On the face that this target offers a binder, the most distinctive residue was a phenylalanine carried on a helix, with a histidine and a glutamate close by. The target was a STAS domain-containing protein from Telmatospirillum, and the binder was a 93-residue minibinder built from helices. Every structure and every outcome reported here was computed, not measured; effects on binding were inferred from modelled complexes and the scores of their interfaces.

Target sequence: MVQARIERTSGDEQTAANGGGPATLVLENRFTFTDHEAFRHVIEDLGDRPPSDLTIDLSGLIYMDSAAVGMLLLLRERLDRIRIVLKGANTPVRDLIRIARLGTLFDLSE

Starting binder sequence: DEELLEELLEELFSEEEGEEEVEFFAEVIQSKNARRVIREIFESIVEQIARNISPAKAEKFRERIRREFQNPKLAARFFFRIIRRVIRRVLRQ

Here is the predicted structure of the unmutated complex.
Amino acid sequence: MVQARIERTSGDEQTAANGGGPATLVLENRFTFTDHEAFRHVIEDLGDRPPSDLTIDLSGLIYMDSAAVGMLLLLRERLDRIRIVLKGANTPVRDLIRIARLGTLFDLSE
Amino acid sequence: DEELLEELLEELFSEEEGEEEVEFFAEVIQSKNARRVIREIFESIVEQIARNISPAKAEKFRERIRREFQNPKLAARFFFRIIRRVIRRVLRQ
Repeated sequence: MVQARIERTSGDEQTAANGGGPATLVLENRFTFTDHEAFRHVIEDLGDRPPSDLTIDLSGLIYMDSAAVGMLLLLRERLDRIRIVLKGANTPVRDLIRIARLGTLFDLSE
Repeated sequence: DEELLEELLEELFSEEEGEEEVEFFAEVIQSKNARRVIREIFESIVEQIARNISPAKAEKFRERIRREFQNPKLAARFFFRIIRRVIRRVLRQ
């Protein structure tokens, strides 16, 4: 089961009133189809209060399946025009990201 | 490898996923970003079949996909299965 948390950068009061600053979504453990209901809440939170850009920290993620790719695609769609960086994937996750061509929709970082 | 391609095709057209999983994949494929990614993956596979097996086999694969995948749920299922299978083959090299 995925452990997911959203870390938002605190800005001053005026910056927060005009929109969100950068955010980080930290994903840990296993990200699979059984997480799809819980991940919809993550997508809705980020969509209701859009960050200026998003980093998805995958460094604690052991595994993801093809449904997890689908969940990332739903997130990409919800945050249209927001820069999203996928960061820190281990070898199996990085290979899945490459095969799924997610580099065309996300920026990739070590 | 014709035998590996036939195994992939048989798995892609099996009806083994649960109904809830198929509905999730169908939702994903309604996304324009997902459709763009799916097209890129299909074209990449067709190119690899044409180069490594034969252009005739590549065209058979393209035509079978076009015929079978008029149903969005089957197209979504195909997309996610093929990602998993291709990764496994790449990692085994």

The phenylalanine was target Phe33. In the starting model, binder Glu20, Glu21 and Phe24, all on helix 2, lay against it. Phe24 also reached target His36, Ala67, Gly70, Met71 and Leu74, while binder Glu27 formed a salt bridge with target Arg40. Helix 3 of the binder faced target Arg76, Glu77, Arg101 and Leu105, and helix 5 covered target Ser66, Leu96, Ile99 and Ala100. Swaps were made in small groups on the best design so far, called the parent sequence.

The first design, E21A/E27M, changed two acidic residues on helix 2. Glu21 had rested on target Phe33, and Glu27 had paired with target Arg40. With E21A/E27M in place, the target was predicted to be engaged far worse than by the parent sequence, which was retained. The complex could not be modelled with confidence, so no new contacts could be read. Both swaps removed negative charge, but the pair did not show which one mattered, and the cause stayed open.

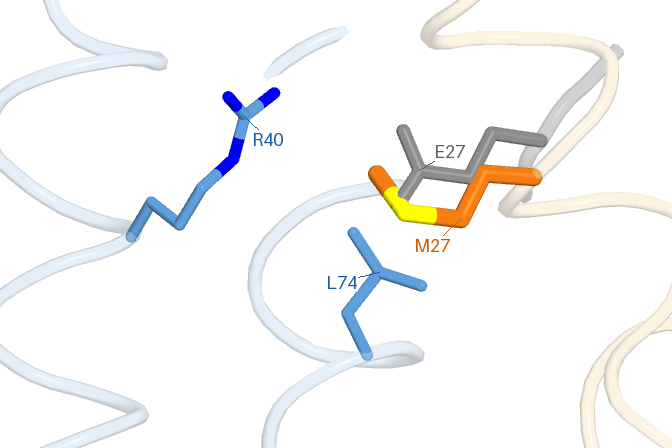
Close-up of E27M with target residues Arg40 and Leu74; the old side chain is gray, the new one orange and the target's residues blue. Throughout, dashed lines are the polar contacts of just the one model drawn; only those that persist from model to model count as bonds in the text.

Design E21P/K32V/E40S/R84K spread four swaps over three helices. Glu21 had contacted target Phe33; Lys32 had sat at the edge of target Glu77 and Asp80, Glu40 near Arg101 and Thr104, and Arg84 near Ser66. Predicted binding with E21P/K32V/E40S/R84K worsened by a large margin, and the parent sequence stood. Again the model gave no reliable placement. Proline fits poorly within a helix, which may have contributed, but the four swaps were not separated.

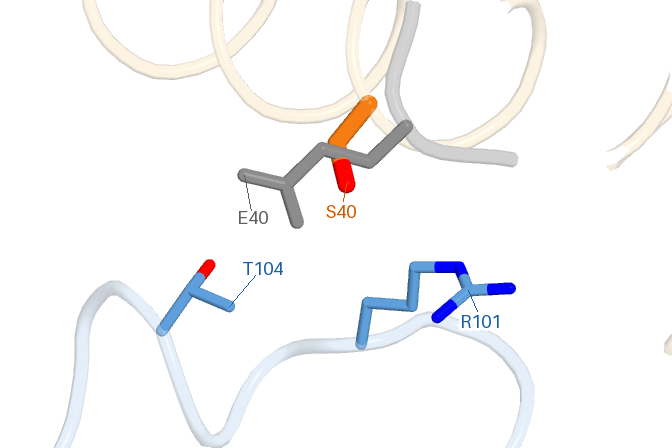
Close-up of E40S with target residues Arg101 and Thr104.

Design E20L/R84E/V86Q/L91A followed. Glu20 had touched target Phe33 and hydrogen-bonded to His36, with the like charge of Glu37 nearby. Arg84 had grazed Ser66, Val86 had packed on Ile99, and Leu91 had made no steady contact. E20L/R84E/V86Q/L91A was evaluated for its effect on binding to the target, and the predicted call was neutral; the parent sequence was kept. Leu20 still covered Phe33, Glu84 gained a hydrogen bond to Ser66, and Gln86 stayed on Ile99. A nonpolar side chain against Phe33, free of the like charge, may have offset the lost hydrogen bond to His36.

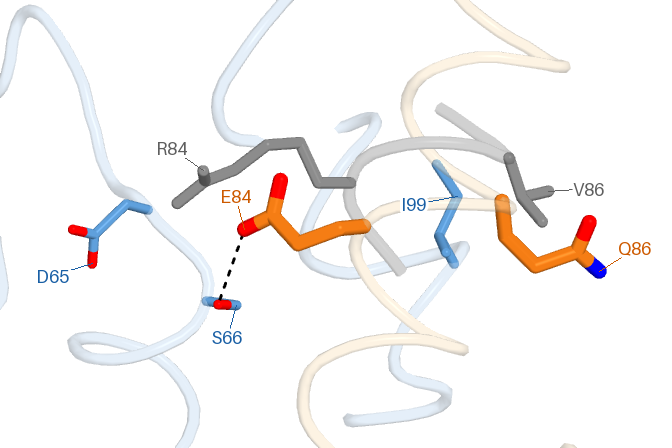
Close-up of R84E and V86Q with target residues Asp65, Ser66 and Ile99.

Design E20D/F24Y/E40S/F79M altered the central aromatic residue of helix 2 along with three others. Phe24 had the broadest contact of any binder residue, from target Phe33 to Leu74; Glu20 had met Phe33 and His36, Glu40 had lain near Arg101 and Thr104, and Phe79 had packed on Leu73. Engineered into the parent sequence, the E20D/F24Y/E40S/F79M set was predicted to loosen binding to the target greatly, and it was dropped. No contacts could be assigned with confidence. Tyrosine would bring a polar hydroxyl to a largely nonpolar patch, a possible but unisolated cause.

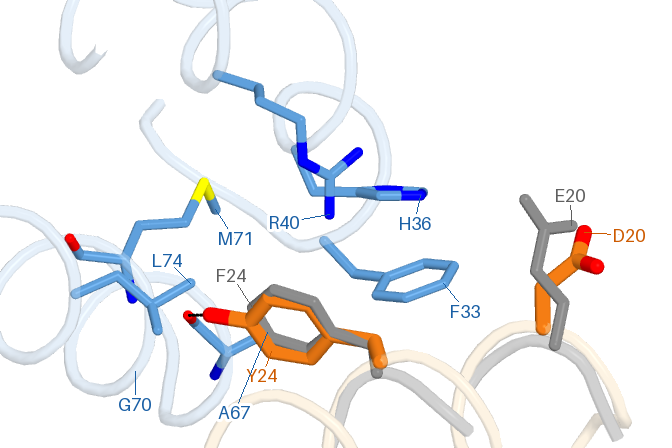
Close-up of F24Y and E20D with target residues Phe33, His36, Arg40, Ala67, Gly70, Met71 and Leu74.

Design N33A/I41L worked on helix 3. Asn33 had packed on target Arg76 and Leu105 and hydrogen-bonded to Glu77; Ile41 had packed on Ala100 and Arg101. Carrying N33A/I41L, the binder was predicted to be unchanged in binding relative to the parent sequence, which remained in use. Ala33 kept Arg76 and reached Glu77 through its backbone, as did Lys32, while Arg36 took up contact with Leu105. Leu41 made only slight contact with Ile99 and Arg101. These replacement contacts may have covered for the lost side chain of Asn33.

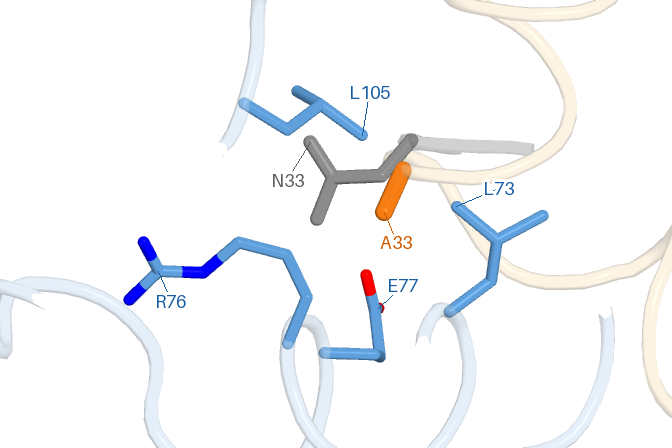
Close-up of N33A with target residues Leu73, Arg76, Glu77 and Leu105.

Design I82V/I87V trimmed two isoleucines on helix 5. Ile82 had no steady contact with the target, and Ile87 had packed on target Leu96. With I82V/I87V in place, the target was predicted to be engaged about as well as by the parent sequence, and nothing was carried forward. Val87 still packed on Leu96, and Val82 remained out of steady contact. Valine is slightly smaller but equally nonpolar, which probably explains the small effect.

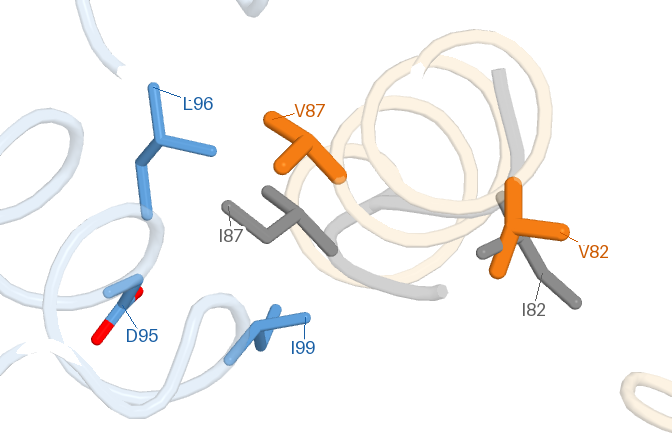
Close-up of I87V and I82V with target residues Asp95, Leu96 and Ile99.

Design D1S/S31G/S44A/L91N touched both chain ends and two serines. Ser31 had hydrogen-bonded to target Glu77, and Ser44 to target Arg101; Asp1 and Leu91 had made no steady contact. Predicted binding with D1S/S31G/S44A/L91N improved, and this design became the parent sequence. The contacts of residues 31 and 44 shrank to slight ones, yet Asn91 came near Tyr63 and Pro92, and the backbones of Lys32 and Asn33 hydrogen-bonded to Glu77. Those backbone bonds may have made up for the lost serine bonds, but no single swap could be credited.

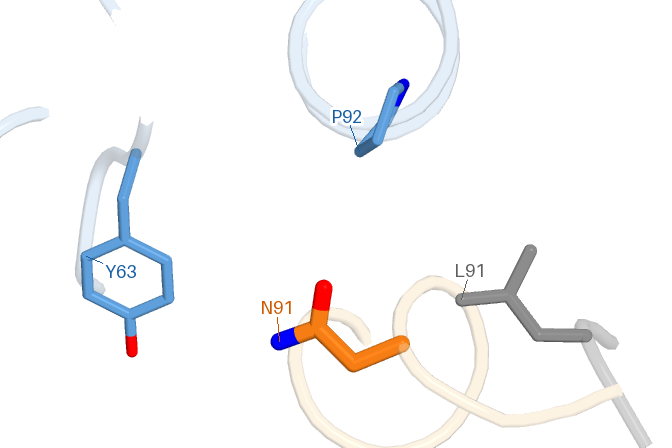
Close-up of L91N with target residues Tyr63 and Pro92, the old binder laid onto the new pose.

Design E21Q/I41L/F79L/I87A was built on that new parent. There, Glu21 lay on target Phe33, Ile41 on Ala100 and Arg101, and Phe79 on Leu73, while Ile87 touched Tyr63, Asp65, Ser66 and Leu96. E21Q/I41L/F79L/I87A was evaluated for its effect on binding to the target, and the predicted call was neutral; the parent sequence was unchanged. Gln21 kept Phe33, but Leu41 and Ala87 had only marginal contacts and Leu79 had none that was steady. Asn33 gained a hydrogen bond to Asp80, which may have offset part of the loss.

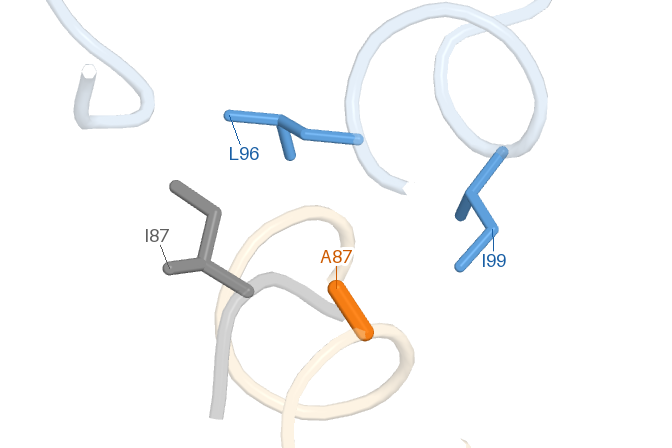
Close-up of I87A with target residues Leu96 and Ile99, the old binder laid onto the new pose.

Design V37L/I83L enlarged or reshaped two nonpolar residues. Val37, on helix 3, had packed on target Leu105; Ile83, on helix 5, on Ser66, Val69 and Ala100. Engineered into the parent sequence, the V37L/I83L pair was predicted to preserve binding to the target, without gain, and was not kept. Leu37 spread to Leu73, Ala100, Arg101 and Leu105, and Leu83 held all its partners. Both positions stayed nonpolar, which suits these neighbors, although the wider contact of Leu37 brought no predicted benefit.

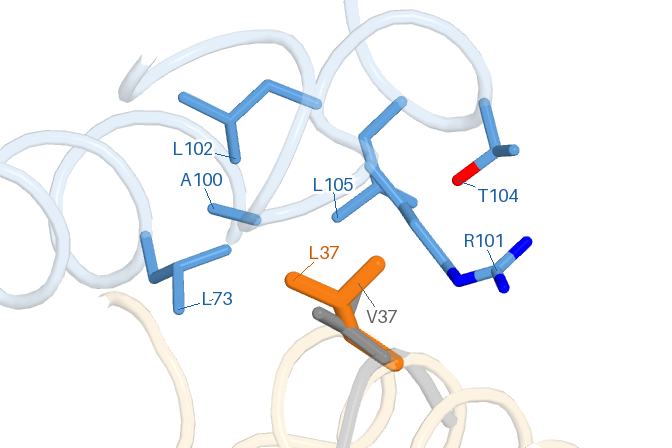
Close-up of V37L with target residues Leu73, Ala100, Arg101, Leu102, Thr104 and Leu105.

Design E20A/E27A cut back two glutamates on helix 2. Glu20 had packed on target Phe33 with Glu37 close by, and Glu27 had held its salt bridge to Arg40. Carrying E20A/E27A, the binder was predicted to be about unchanged in binding relative to the parent sequence, which stayed in place. Ala20 only skimmed Phe33, and Ala27 only skimmed Leu74. Removing the like charge near Glu37 may have balanced the lost salt bridge. The result also suggested that losing the Arg40 pairing was not enough to account for the collapse of E21A/E27M.

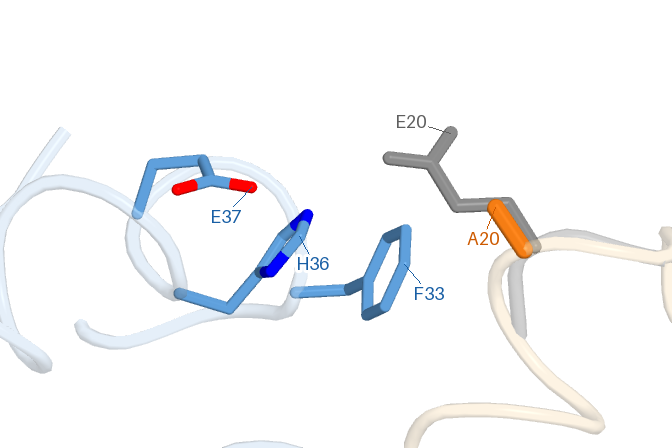
Close-up of E20A with target residues Phe33, His36 and Glu37.

Design I87F/V90Y placed two aromatic residues on helix 5. Ile87 had packed on target Tyr63, Asp65, Ser66 and Leu96, and Val90 had sat loosely by Pro92 and Asp95. With I87F/V90Y in place, the target was predicted to be engaged about as well as by the parent sequence, so the swaps were set aside. Phe87 moved onto Tyr63, Met64, Pro92 and Leu96, and Tyr90 packed on Asp95. The larger rings exchanged some contacts for others, which may be why they brought no net change.

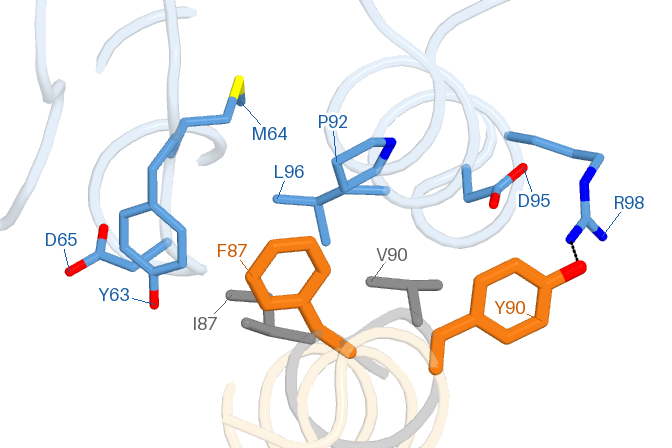
Close-up of I87F and V90Y with target residues Tyr63, Met64, Asp65, Pro92, Asp95, Leu96 and Arg98.

Design E21K/K32L/N33D/I87F changed charge at three positions and added the same phenylalanine at 87. Glu21 had rested on target Phe33; Lys32 had formed a salt bridge with Asp80 and a backbone hydrogen bond to Glu77; Asn33 had bonded to Glu77 and packed on Arg76 and Leu105; Ile87 had lain near Tyr63 and Leu96. Predicted binding with E21K/K32L/N33D/I87F worsened, and the parent sequence was retained. Leu32 lost both bonds, and Asp33 sat close to the like charges of Glu77 and Asp80. That charge mismatch was a likely contributor, though the swaps were not separated.

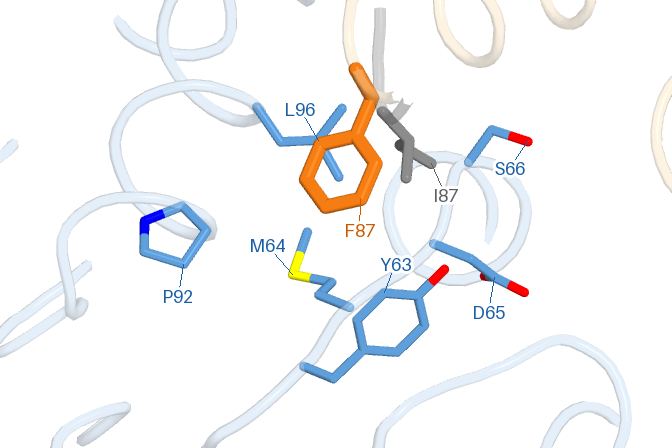
Close-up of I87F with target residues Tyr63, Met64, Asp65, Ser66, Pro92 and Leu96.

Design E27Y/V37K replaced one charged residue and introduced another. Glu27 had paired with target Arg40, and Val37 had packed on Leu105. E27Y/V37K was evaluated for its effect on binding to the target, and the predicted call was unfavorable; the swaps were not retained. Tyr27 packed on Leu74 instead of pairing with Arg40. Lys37 hydrogen-bonded to Thr104 and to the backbone of Arg101, while Phe24 lost Gly70. A charged side chain in a partly nonpolar spot beside Leu105 may have cost more than its new bonds returned.

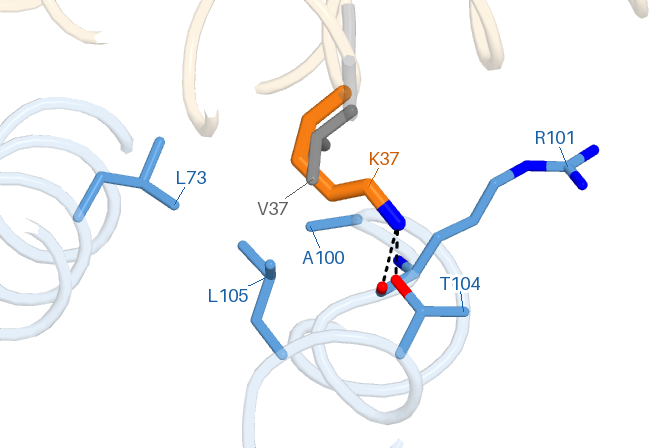
Close-up of V37K with target residues Leu73, Ala100, Arg101, Thr104 and Leu105.

Design V37D/E40A/I83M/V86E put acidic residues at two formerly nonpolar positions. Val37 had packed on target Leu105, Ile83 on Ser66, Val69 and Ala100, and Val86 on Ile99; Glu40 had sat at the margin by Arg101 and Thr104. Engineered into the parent sequence, the V37D/E40A/I83M/V86E set was predicted to loosen binding to the target, and the parent was kept. Asp37 touched Arg101 and Leu105, Met83 kept its partners, and Glu86 hardly met Ile99. Phe79 lost Leu73, and Ile87 lost Tyr63 and Asp65. Charge beside nonpolar Leu105 and Ile99 was a plausible reason, but not an isolated one.

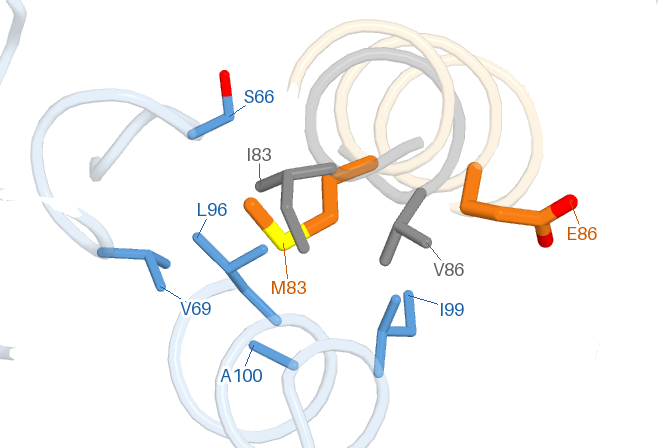
Close-up of I83M and V86E with target residues Ser66, Val69, Leu96, Ile99 and Ala100.

Design E20Q/E21I altered the two neighboring glutamates that had both packed on target Phe33, Glu20 with Glu37 close by. Carrying E20Q/E21I, the binder was predicted to be severely impaired in binding relative to the parent sequence, which remained. No trustworthy arrangement of the complex emerged, so the contacts gave no explanation, and the two swaps could not be told apart.

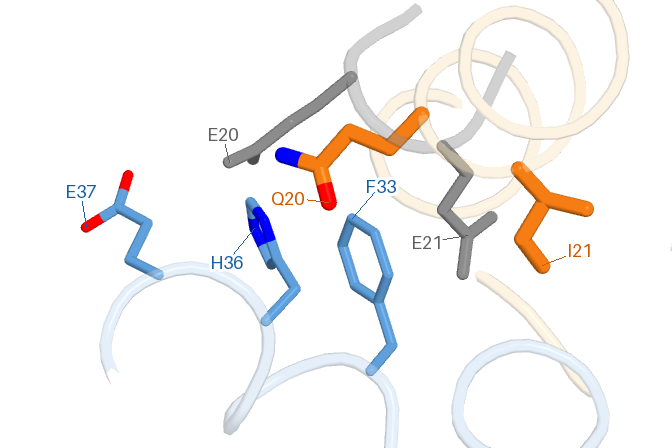
Close-up of E20Q and E21I with target residues Phe33, His36 and Glu37, the variant laid onto the earlier design's pose.

Design V28W/R84Y introduced two bulky aromatic residues. Val28, on helix 2, had packed on target Gly70, Leu73 and Leu74, and Arg84, on helix 5, had brushed Ser66. With V28W/R84Y in place, the target was predicted to be engaged far worse than by the parent sequence, and the swaps were discarded. The modelled pose was too uncertain to read. Tryptophan is much larger than valine and may not have fitted against these residues, although R84Y could also have contributed.

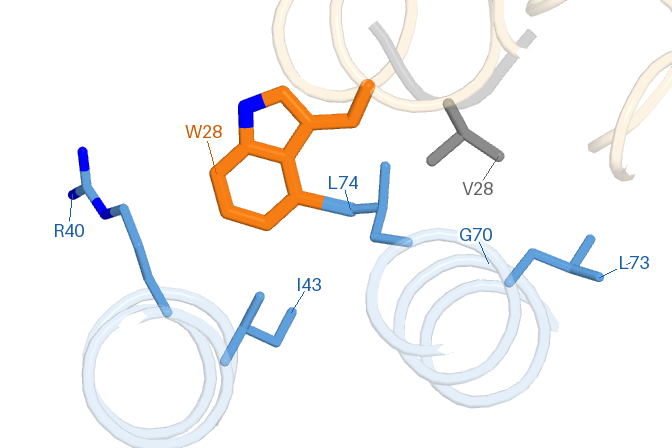
Close-up of V28W with target residues Arg40, Ile43, Gly70, Leu73 and Leu74.

Design E21Q/V86F combined a neutral polar residue at 21 with a larger nonpolar one at 86. Glu21 had covered target Phe33, and Val86 had packed on Ile99. Predicted binding with E21Q/V86F held at about the level of the parent sequence, which was left as it was. Gln21 stayed on Phe33 and Phe86 on Ile99. Glutamine is close to glutamate in size, and phenylalanine keeps position 86 nonpolar, which may explain the tolerance.

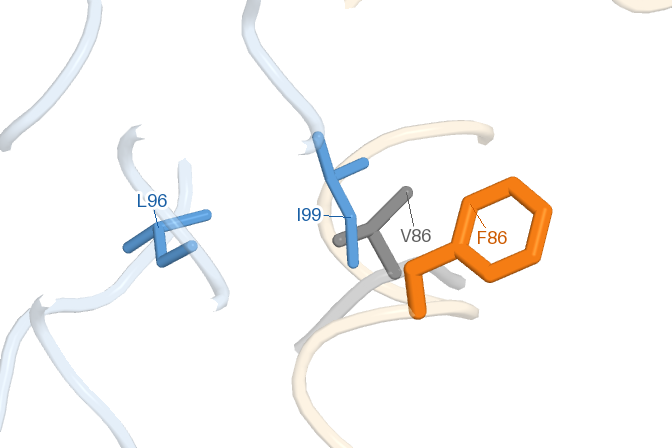
Close-up of V86F with target residues Leu96 and Ile99.

Design R36F/I41L changed two positions on helix 3. Arg36 had made slight contact with target Thr104 and Leu105, and Ile41 had packed on Ala100 and Arg101. R36F/I41L was evaluated for its effect on binding to the target, and the predicted call was favorable; the design became the new parent sequence. Phe36 packed on Thr104, Asn33 gained a hydrogen bond to Asp80, and Val37 added Arg101. Leu41, by contrast, was left with slight contacts to Ile99 and Arg101. The larger side chain at 36 may have helped, but its share was not separated from that of I41L.

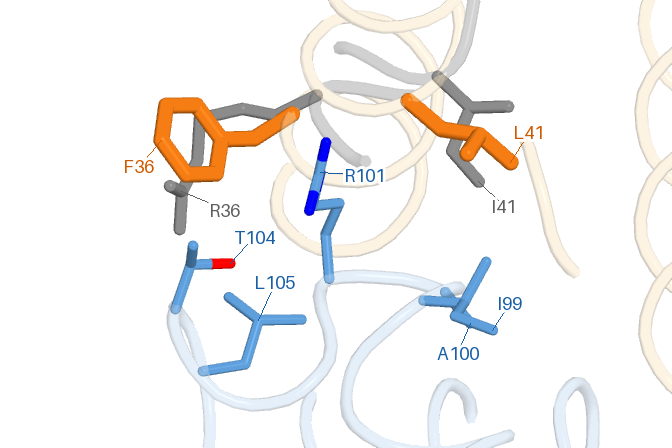
Close-up of I41L and R36F with target residues Ile99, Ala100, Arg101, Thr104 and Leu105.

Design F36R/I87A restored arginine at 36 and shortened residue 87, leaving Leu41 in place. Phe36 had packed on target Thr104, and Ile87 on Tyr63, Asp65, Ser66 and Leu96. Engineered into the parent sequence, the F36R/I87A pair was predicted to tighten binding to the target, and it was carried forward. Arg36 returned to slight contact with Thr104 and Leu105, and Ala87 kept only Leu96. Glu27 gained Leu74, while Phe25 lost Ala67 and Phe79 lost Leu73. Since more contacts were lost than gained, the contacts did not explain the improvement.

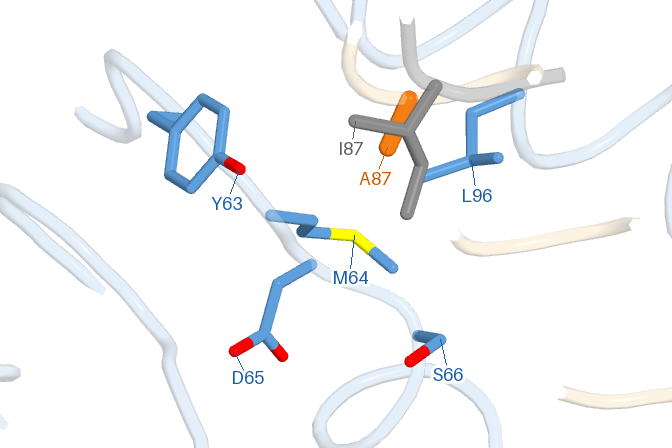
Close-up of I87A with target residues Tyr63, Met64, Asp65, Ser66 and Leu96.

This last design was the overall best, and its binding was predicted to be far better than that of the starting binder. It differed from the start by D1S/S31G/I41L/S44A/I87A/L91N.

Final binder sequence: SEELLEELLEELFSEEEGEEEVEFFAEVIQGKNARRVIRELFEAIVEQIARNISPAKAEKFRERIRREFQNPKLAARFFFRIIRRVARRVNRQ

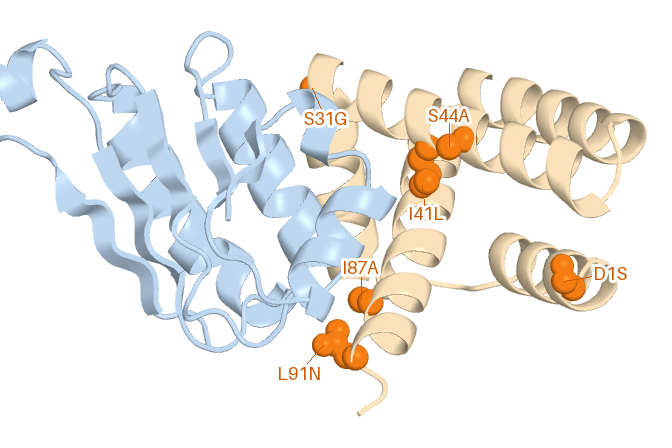
The whole final complex, with the target in pale blue, the binder in pale orange and the side chains that differ from the start as orange spheres.

Taken together, the predictions favored a binder that kept Phe24 against target Phe33, His36 and the nonpolar patch from Ala67 to Leu74, with compact Val28 beside Gly70, Leu73 and Leu74. The only swaps tried there, F24Y and V28W, appeared in designs that fell far behind, though always with companions. At position 21, glutamate or glutamine was favored: alanine, proline and isoleucine all occurred in designs predicted to fail badly, and lysine in one that was worse. Position 20 was more forgiving, since leucine and alanine were tolerated.

On helix 3, position 37 called for a nonpolar side chain such as valine or leucine near Leu105; lysine and aspartate both came with losses. Lys32 suited acidic Asp80, and Asn33 suited Glu77 and Asp80, where an added negative charge is best avoided. Alanine at 33 was nevertheless tolerated, so the side chain of Asn33 was not strictly required. Glu27 matched Arg40, yet alanine there was also tolerated.

On helix 5, isoleucine or leucine suited position 83 against Val69 and Ala100. Position 86 accepted valine, phenylalanine and even glutamine near Ile99, while glutamate appeared only in a weaker design. Position 87 tolerated several nonpolar sizes, and alanine was part of the best design. The gains from the other retained swaps came in groups, so their separate worth remains unknown. Overall, the predictions favored nonpolar side chains of fitting size at the center, charges opposite to those of the target at the rim, and no new charge beside Leu105.